Researcher: The surface this antibody Fv covers is a mostly helical face, mixing hydrophobic and polar side chains, on a Paenibacillus larvae protein containing an RNA polymerase sigma factor 70 region 4 type 2 domain.

The target sequence is: MEEQIRNDILHQAINQLKPKYRQIIIEFYFQEKPYKEIAQRLGLSQQALAQTLFRARKKLLHYFSKKWGRQTP

The starting Fv is: VH: EVQLVQSGGGLVQPGRSLRLSCTASGFNSSSSWVSWVRQAPGKGLEWVGFIRNKANGYTTEYAASVKGRFTISRDDSKSIAYLQMNSLKTEDTAVYYCTRLSDFSSYWGQGTLVTVSS VL: DVVMTQSPLSLPVTPGEPASISCRSSQSLVRRIFSPRYDWYLQKPGQSPQLLIYLEVVRFSGVPDRFSGSGSGTDFTLKISRVEAEDVGVYYCMQGFEEPPITFGPGTKVDIK

Computed backbone of the complex, before any changes:
Amino acid sequence: MEEQIRNDILHQAINQLKPKYRQIIIEFYFQEKPYKEIAQRLGLSQQALAQTLFRARKKLLHYFSKKWGRQTP
Amino acid sequence: EVQLVQSGGGLVQPGRSLRLSCTASGFNSSSSWVSWVRQAPGKGLEWVGFIRNKANGYTTEYAASVKGRFTISRDDSKSIAYLQMNSLKTEDTAVYYCTRLSDFSSYWGQGTLVTVSS
Amino acid sequence: DVVMTQSPLSLPVTPGEPASISCRSSQSLVRRIFSPRYDWYLQKPGQSPQLLIYLEVVRFSGVPDRFSGSGSGTDFTLKISRVEAEDVGVYYCMQGFEEPPITFGPGTKVDIK
């Protein structure tokens, strides 16, 4: 029950991300693509991608936390 | 330069208490989280617990092995963090490291030996 | 909780040759989003651990470029392109930051043959 609610809220938060951030999150965390593959596609160094992905993740969890607070006391 | 200076270790008997201190200098330490990591003699690194920063409400988390016995606190006005260790056991014998964690960094203190022996 | 494994646990090396250390996390994909920090630390003999690589691939300030990280999914690797005598010590992978617990691999002891 609560795990299902958490997954639903996570997907809602993913959909709030800007398209570039959403795609990087999906490719890395859900499709398990390596840093090298994603970085090559985007024309970035792996280090620049890692920092961008970290920022995308923090934005994702910011949206998640706000939606989670609305659903749970 | 960035420094984490630790104090407060020593030899104590089982059941007794110790408080470790960790003082930060050379950076804005108030935004970092403070983590304690220990290393038993000849063993690997084991996370003990952390305290979050003010923005996250100074909340704490502990490893199961120490929960209920250890307490982490911090005083940002003095840039100090503390590890209060109560009801010490022989298996708590270790070098204790304080660490200051941020998104893109990790700073470690010099380590403080705690020996719990009869 | 999250289990971190490392391979090998002992790695004798010849100076000038490459070295590779692997780490694997038991963390689920969804839970990995909540705890994204994967780091490599080196503990030289008699010293505190020091950060080498954070976020799997980013060298920390002052770390030589002979050290590199890579990763995908829950697997990541530290490589040393040419080992130097000063590189001896125990290498730990670590996961965690905002979502506890923080966990370390068992360590890989790198020694000169």

How should I read the comparisons?

Modeller: All structures and binding outcomes here are computational estimates, and none has been measured. Each candidate is compared with the parent, meaning the best design so far. H: and L: mark the binder's heavy and light chains, and target residues have no prefix. Numbering runs sequentially along each chain, not by an antibody scheme.

Researcher: What does L:I33W/L:L55F do?

Modeller: It ranks far lower. In the parent, L:I33 in CDR-L1 nestles among L10, Y29, F30 and L61 and makes a backbone hydrogen bond to R57. L:L55 in CDR-L2 rests against A50 and F54, with a backbone hydrogen bond to Y35. Aromatic rings may crowd these sites, but the candidate has no reliable pose, and neither substitution can be blamed alone.

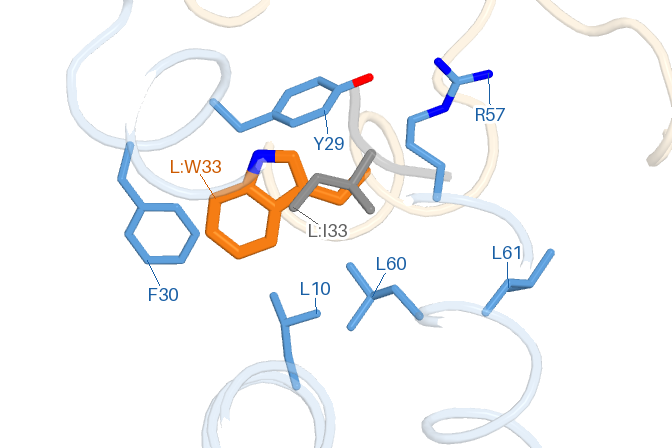
L:I33W is shown with target residues L10, Y29, F30, R57, L60 and L61, with the old side chain gray, the new one orange and the target blue. Dashes in these pictures mark polar contacts in a single prediction; the text goes by what most predictions agree on, which may be fewer bonds.

Researcher: And L:Y54K/L:R59L?

Modeller: The pair is predicted to be deleterious. Framework residue L:Y54 only grazes Q51, as L:R59 in CDR-L2 does Q47, and the candidate cannot be placed with confidence. Such light contacts do not explain the loss.

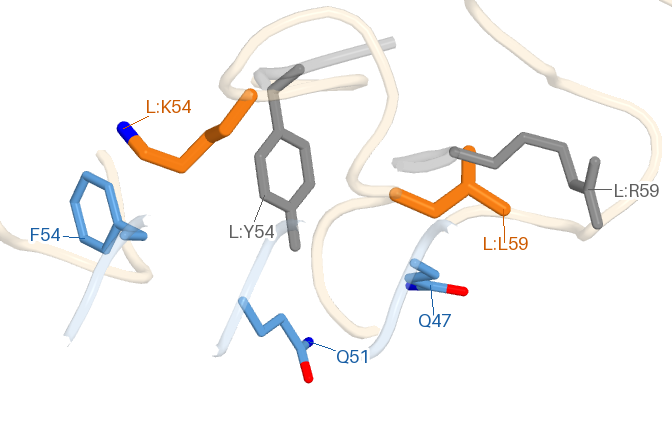
L:Y54K and L:R59L appear beside target residues Q47, Q51 and F54.

Researcher: How does L:I33P fare?

Modeller: It is less likely to bind, by the model. Its new contacts are uncertain, but proline has less reach than isoleucine and restricts the backbone. It may therefore fit poorly among L10, Y29, F30 and L61, or bend the loop away from R57.

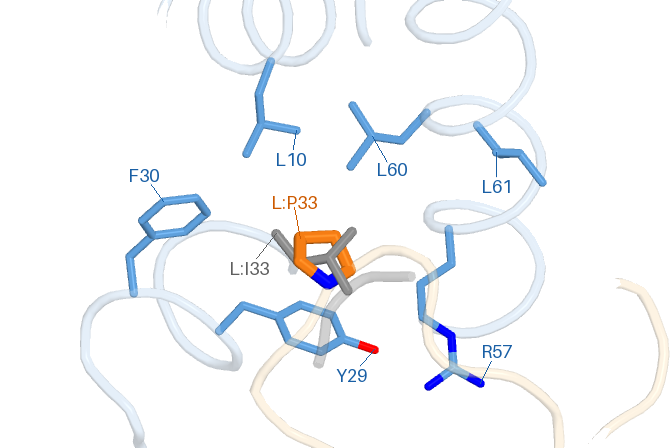
L:I33P is drawn among target residues L10, Y29, F30, R57, L60 and L61.

Researcher: What about H:D103I, in CDR-H3?

Modeller: That candidate is inferior by the score. The aspartate lies against F54 and forms a salt bridge with K58. No dependable pose emerges with isoleucine, which cannot pair with a charged lysine, so losing the bridge is a plausible cause.

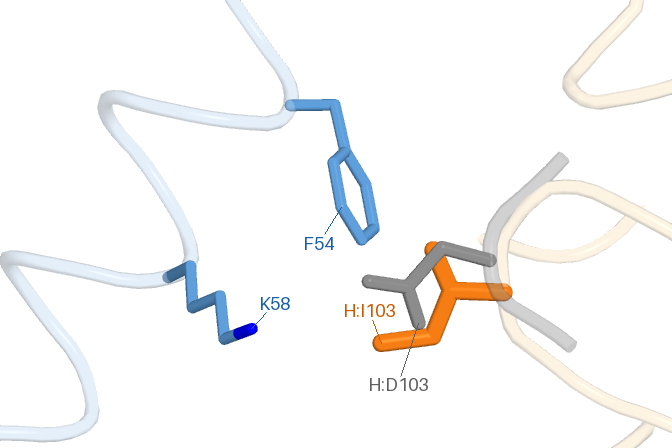
H:D103I is shown next to target residues F54 and K58.

Researcher: What comes of L:I33W/L:E56Y?

Modeller: It is predicted to be strongly deleterious. The parent's L:E56 leans on Y35, while the candidate's placement is unresolved. Both candidates with tryptophan at L:33 fall sharply, which suggests the ring is too large for the hollow by L10 and Y29, though each carries a second substitution.

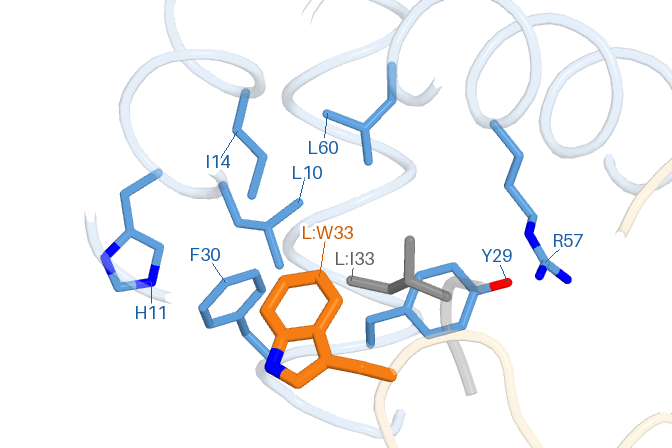
L:I33W appears with target residues including L10, H11, I14, Y29 and F30.

Researcher: And L:F34V/L:V58Q?

Modeller: This pair ranks lower. L:F34 in CDR-L1 meets L61 and F64, and L:V58 in CDR-L2 meets Q47. Valine may be too short to replace the ring, but with no trustworthy pose and a simultaneous change to glutamine, the cause stays open.

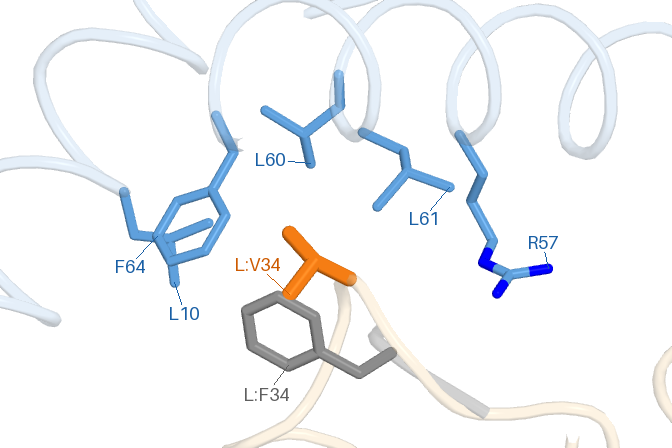
L:F34V is drawn with target residues L10, R57, L60, L61 and F64.

Researcher: How does H:D103N/L:V58A compare?

Modeller: By the model, it is less likely to bind, and its pose is uncertain. Asparagine keeps roughly the shape of aspartate but lacks the charge that pairs with K58, while alanine offers Q47 less surface. Together with H:D103I, this is consistent with a need for the charge, although the alanine may contribute.

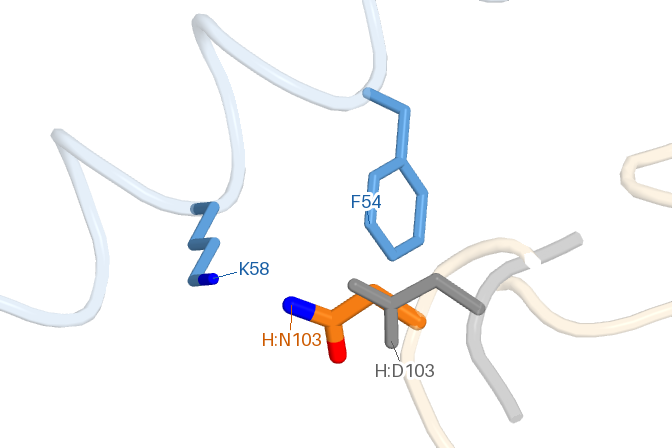
H:D103N is shown beside target residues F54 and K58.

Researcher: What happens with L:V57N?

Modeller: It ranks lower than the parent. This CDR-L2 valine sits against Y35 and Q46. Asparagine is similar in size but polar and costlier to remove from water, so the site probably prefers a nonpolar group. The new contacts cannot be assigned reliably.

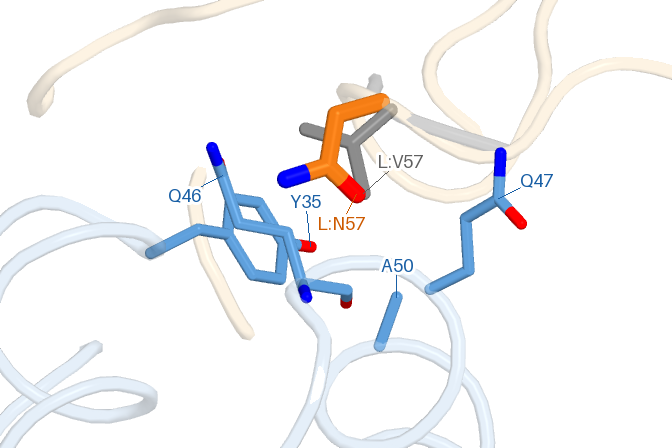
L:V57N is laid onto the parent's pose, with target residues Y35, Q46, Q47 and A50.

Researcher: And L:V30I, in CDR-L1?

Modeller: It is superior by the score and becomes the parent. Valine only brushes N7 and L10, whereas isoleucine settles against F30, and neighbouring L:L29 gains contact with Y29. The extra carbon seems to extend the loop's hydrophobic surface while keeping its branched shape.

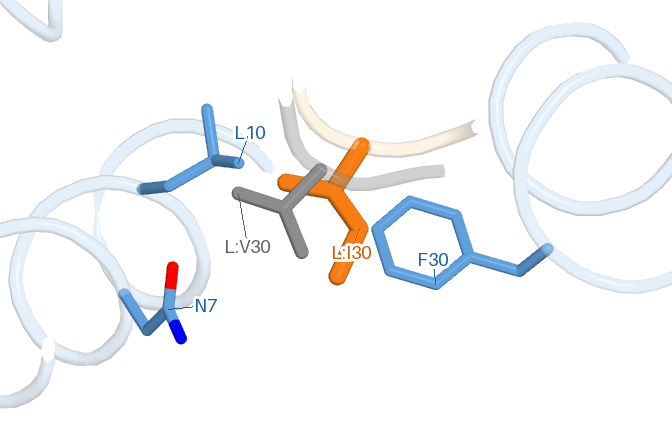
L:V30I appears with target residues N7, L10 and F30.

Researcher: What does H:W33D/H:F104P do?

Modeller: That candidate ranks far lower. H:W33 in CDR-H1 has no persistent target contact, and H:F104 in CDR-H3 lies against Q51 and F54. The model finds no convincing pose afterwards. Losing the tryptophan could unsettle the Fv, or proline could distort the loop beside H:D103, but these effects cannot be separated.

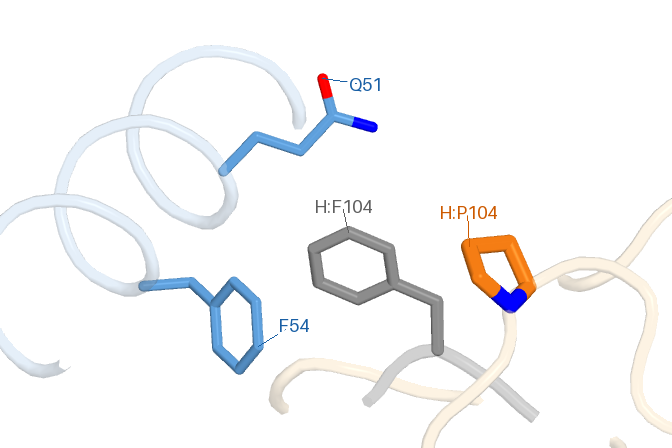
H:F104P is drawn beside target residues Q51 and F54.

Researcher: How about L:P36L, in CDR-L1?

Modeller: It is predicted to be beneficial, and joins L:V30I in the parent. Leucine keeps proline's contacts with F54 and R57, reaches K58 and adds a backbone hydrogen bond to R57. A longer side chain and a freer backbone may both help. Elsewhere, L:F34 gains L60, L:L55 gains Q51 and L:E99 gains L61, while L:R32 leaves F28 and L:L55 loses its hydrogen bond to Y35.

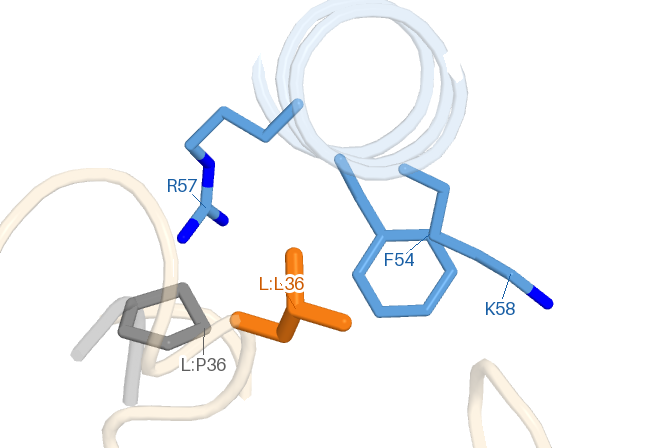
L:P36L is shown with target residues F54, R57 and K58.

Researcher: What is the result of L:L55N?

Modeller: The substitution is predicted to be deleterious. Leucine fits closely against A50, Q51 and F54, while asparagine merely skims Y35, A50, F54 and R57. The shorter, polar side chain apparently fails to cover this largely nonpolar patch.

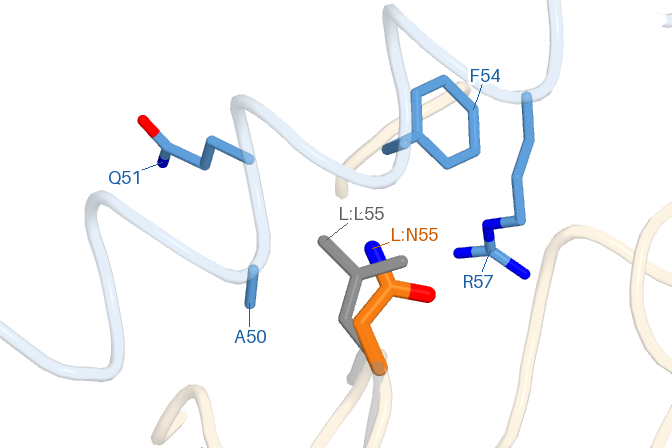
L:L55N appears among target residues A50, Q51, F54 and R57.

Researcher: And H:F104D/L:E99Q?

Modeller: It ranks higher, and both substitutions pass into the parent. H:F104 contacts Q51, F54 and R55, whereas the aspartate has no lasting partner on the target. In CDR-L3, L:E99 touches L61, and the glutamine meets P73 instead. L:F34 also reaches P73, and L:V57 gains a backbone hydrogen bond to Q47. The parent's hydrogen bond from L:Y54 to Q51 and salt bridge from L:E98 to K58 disappear.

The light chain may be seated better, but neither substitution can take sole credit. The ring at H:104 appears dispensable here, so its removal alone is an unlikely explanation for the fall with H:W33D/H:F104P.

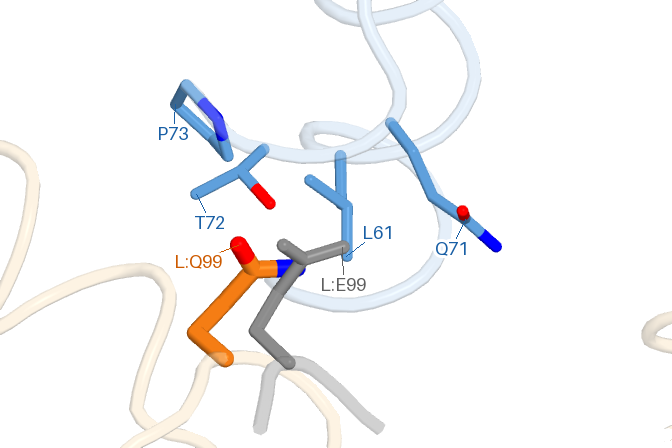
L:E99Q is drawn with target residues L61, Q71, T72 and P73.

Researcher: How does L:F34Y fare?

Modeller: By the score, it is inferior. Phenylalanine contacts L10, L60, L61, F64 and P73, but tyrosine retains only L61 and F64. The hydrogen bond from L:V57 to Q47 goes too, as does the contact of L:Q99 with P73. The added hydroxyl is probably hard to accommodate in this hydrophobic pocket.

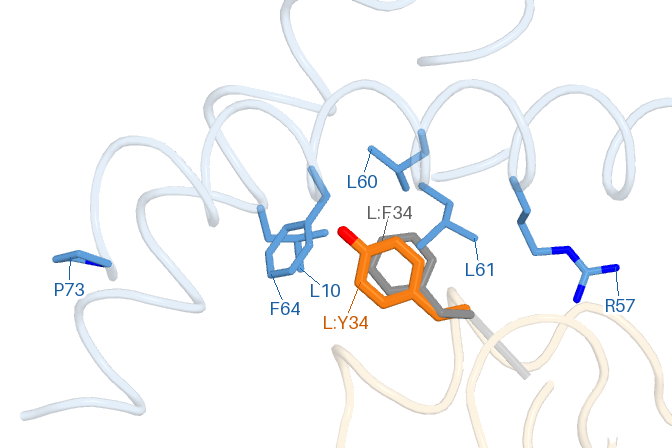
L:F34Y is shown among target residues L10, R57, L60, L61, F64 and P73.

Researcher: What about H:Y58G, in CDR-H2?

Modeller: It is predicted to be neutral, so the parent stays. Neither tyrosine nor glycine engages the target consistently, which fits that result. L:E98 regains its salt bridge with K58, without evident benefit.

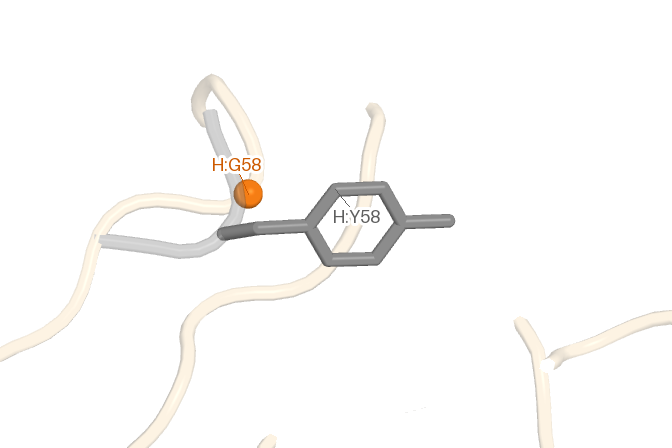
H:Y58G is shown with no target residue near enough to draw.

Researcher: Which design is best overall?

Modeller: The one carrying L:V30I/L:P36L/L:E99Q/H:F104D. It ranks far higher than the start, and its interface is predicted with confidence.

Its sequence is: VH: EVQLVQSGGGLVQPGRSLRLSCTASGFNSSSSWVSWVRQAPGKGLEWVGFIRNKANGYTTEYAASVKGRFTISRDDSKSIAYLQMNSLKTEDTAVYYCTRLSDDSSYWGQGTLVTVSS VL: DVVMTQSPLSLPVTPGEPASISCRSSQSLIRRIFSLRYDWYLQKPGQSPQLLIYLEVVRFSGVPDRFSGSGSGTDFTLKISRVEAEDVGVYYCMQGFEQPPITFGPGTKVDIK

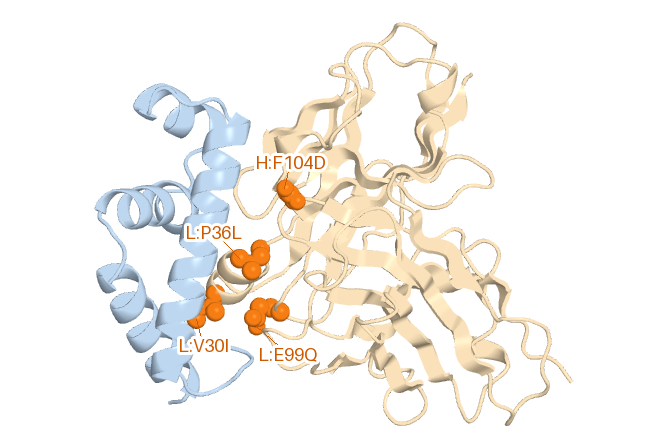
The final complex shows the target in pale blue and the binder in pale orange, with side chains that differ from the start as orange spheres.

Researcher: What does this target want from a binder?

Modeller: The predictions favor a hydrophobic CDR-L1 spread across the helices. That means isoleucine at L:30, which ends up against R6 and L10, and at L:33, against L10, Y29 and R57. It also means phenylalanine at L:34, in the pocket around L60, L61 and F64, and leucine at L:36, beside F54, R57 and K58.

In CDR-L2 they favor nonpolar side chains, with leucine at L:55 over A50 and F54, and valine at L:57 against Y35 and Q46. From the heavy chain they favor aspartate at H:103 to pair with K58. Aspartate at H:104 and glutamine at L:99 are supported only as a pair.

They disfavor proline at L:33, tyrosine at L:34, asparagine at L:55 or L:57, and replacing the acid at H:103 with isoleucine. Tryptophan at L:33 is also worth avoiding, although that evidence comes only from paired substitutions.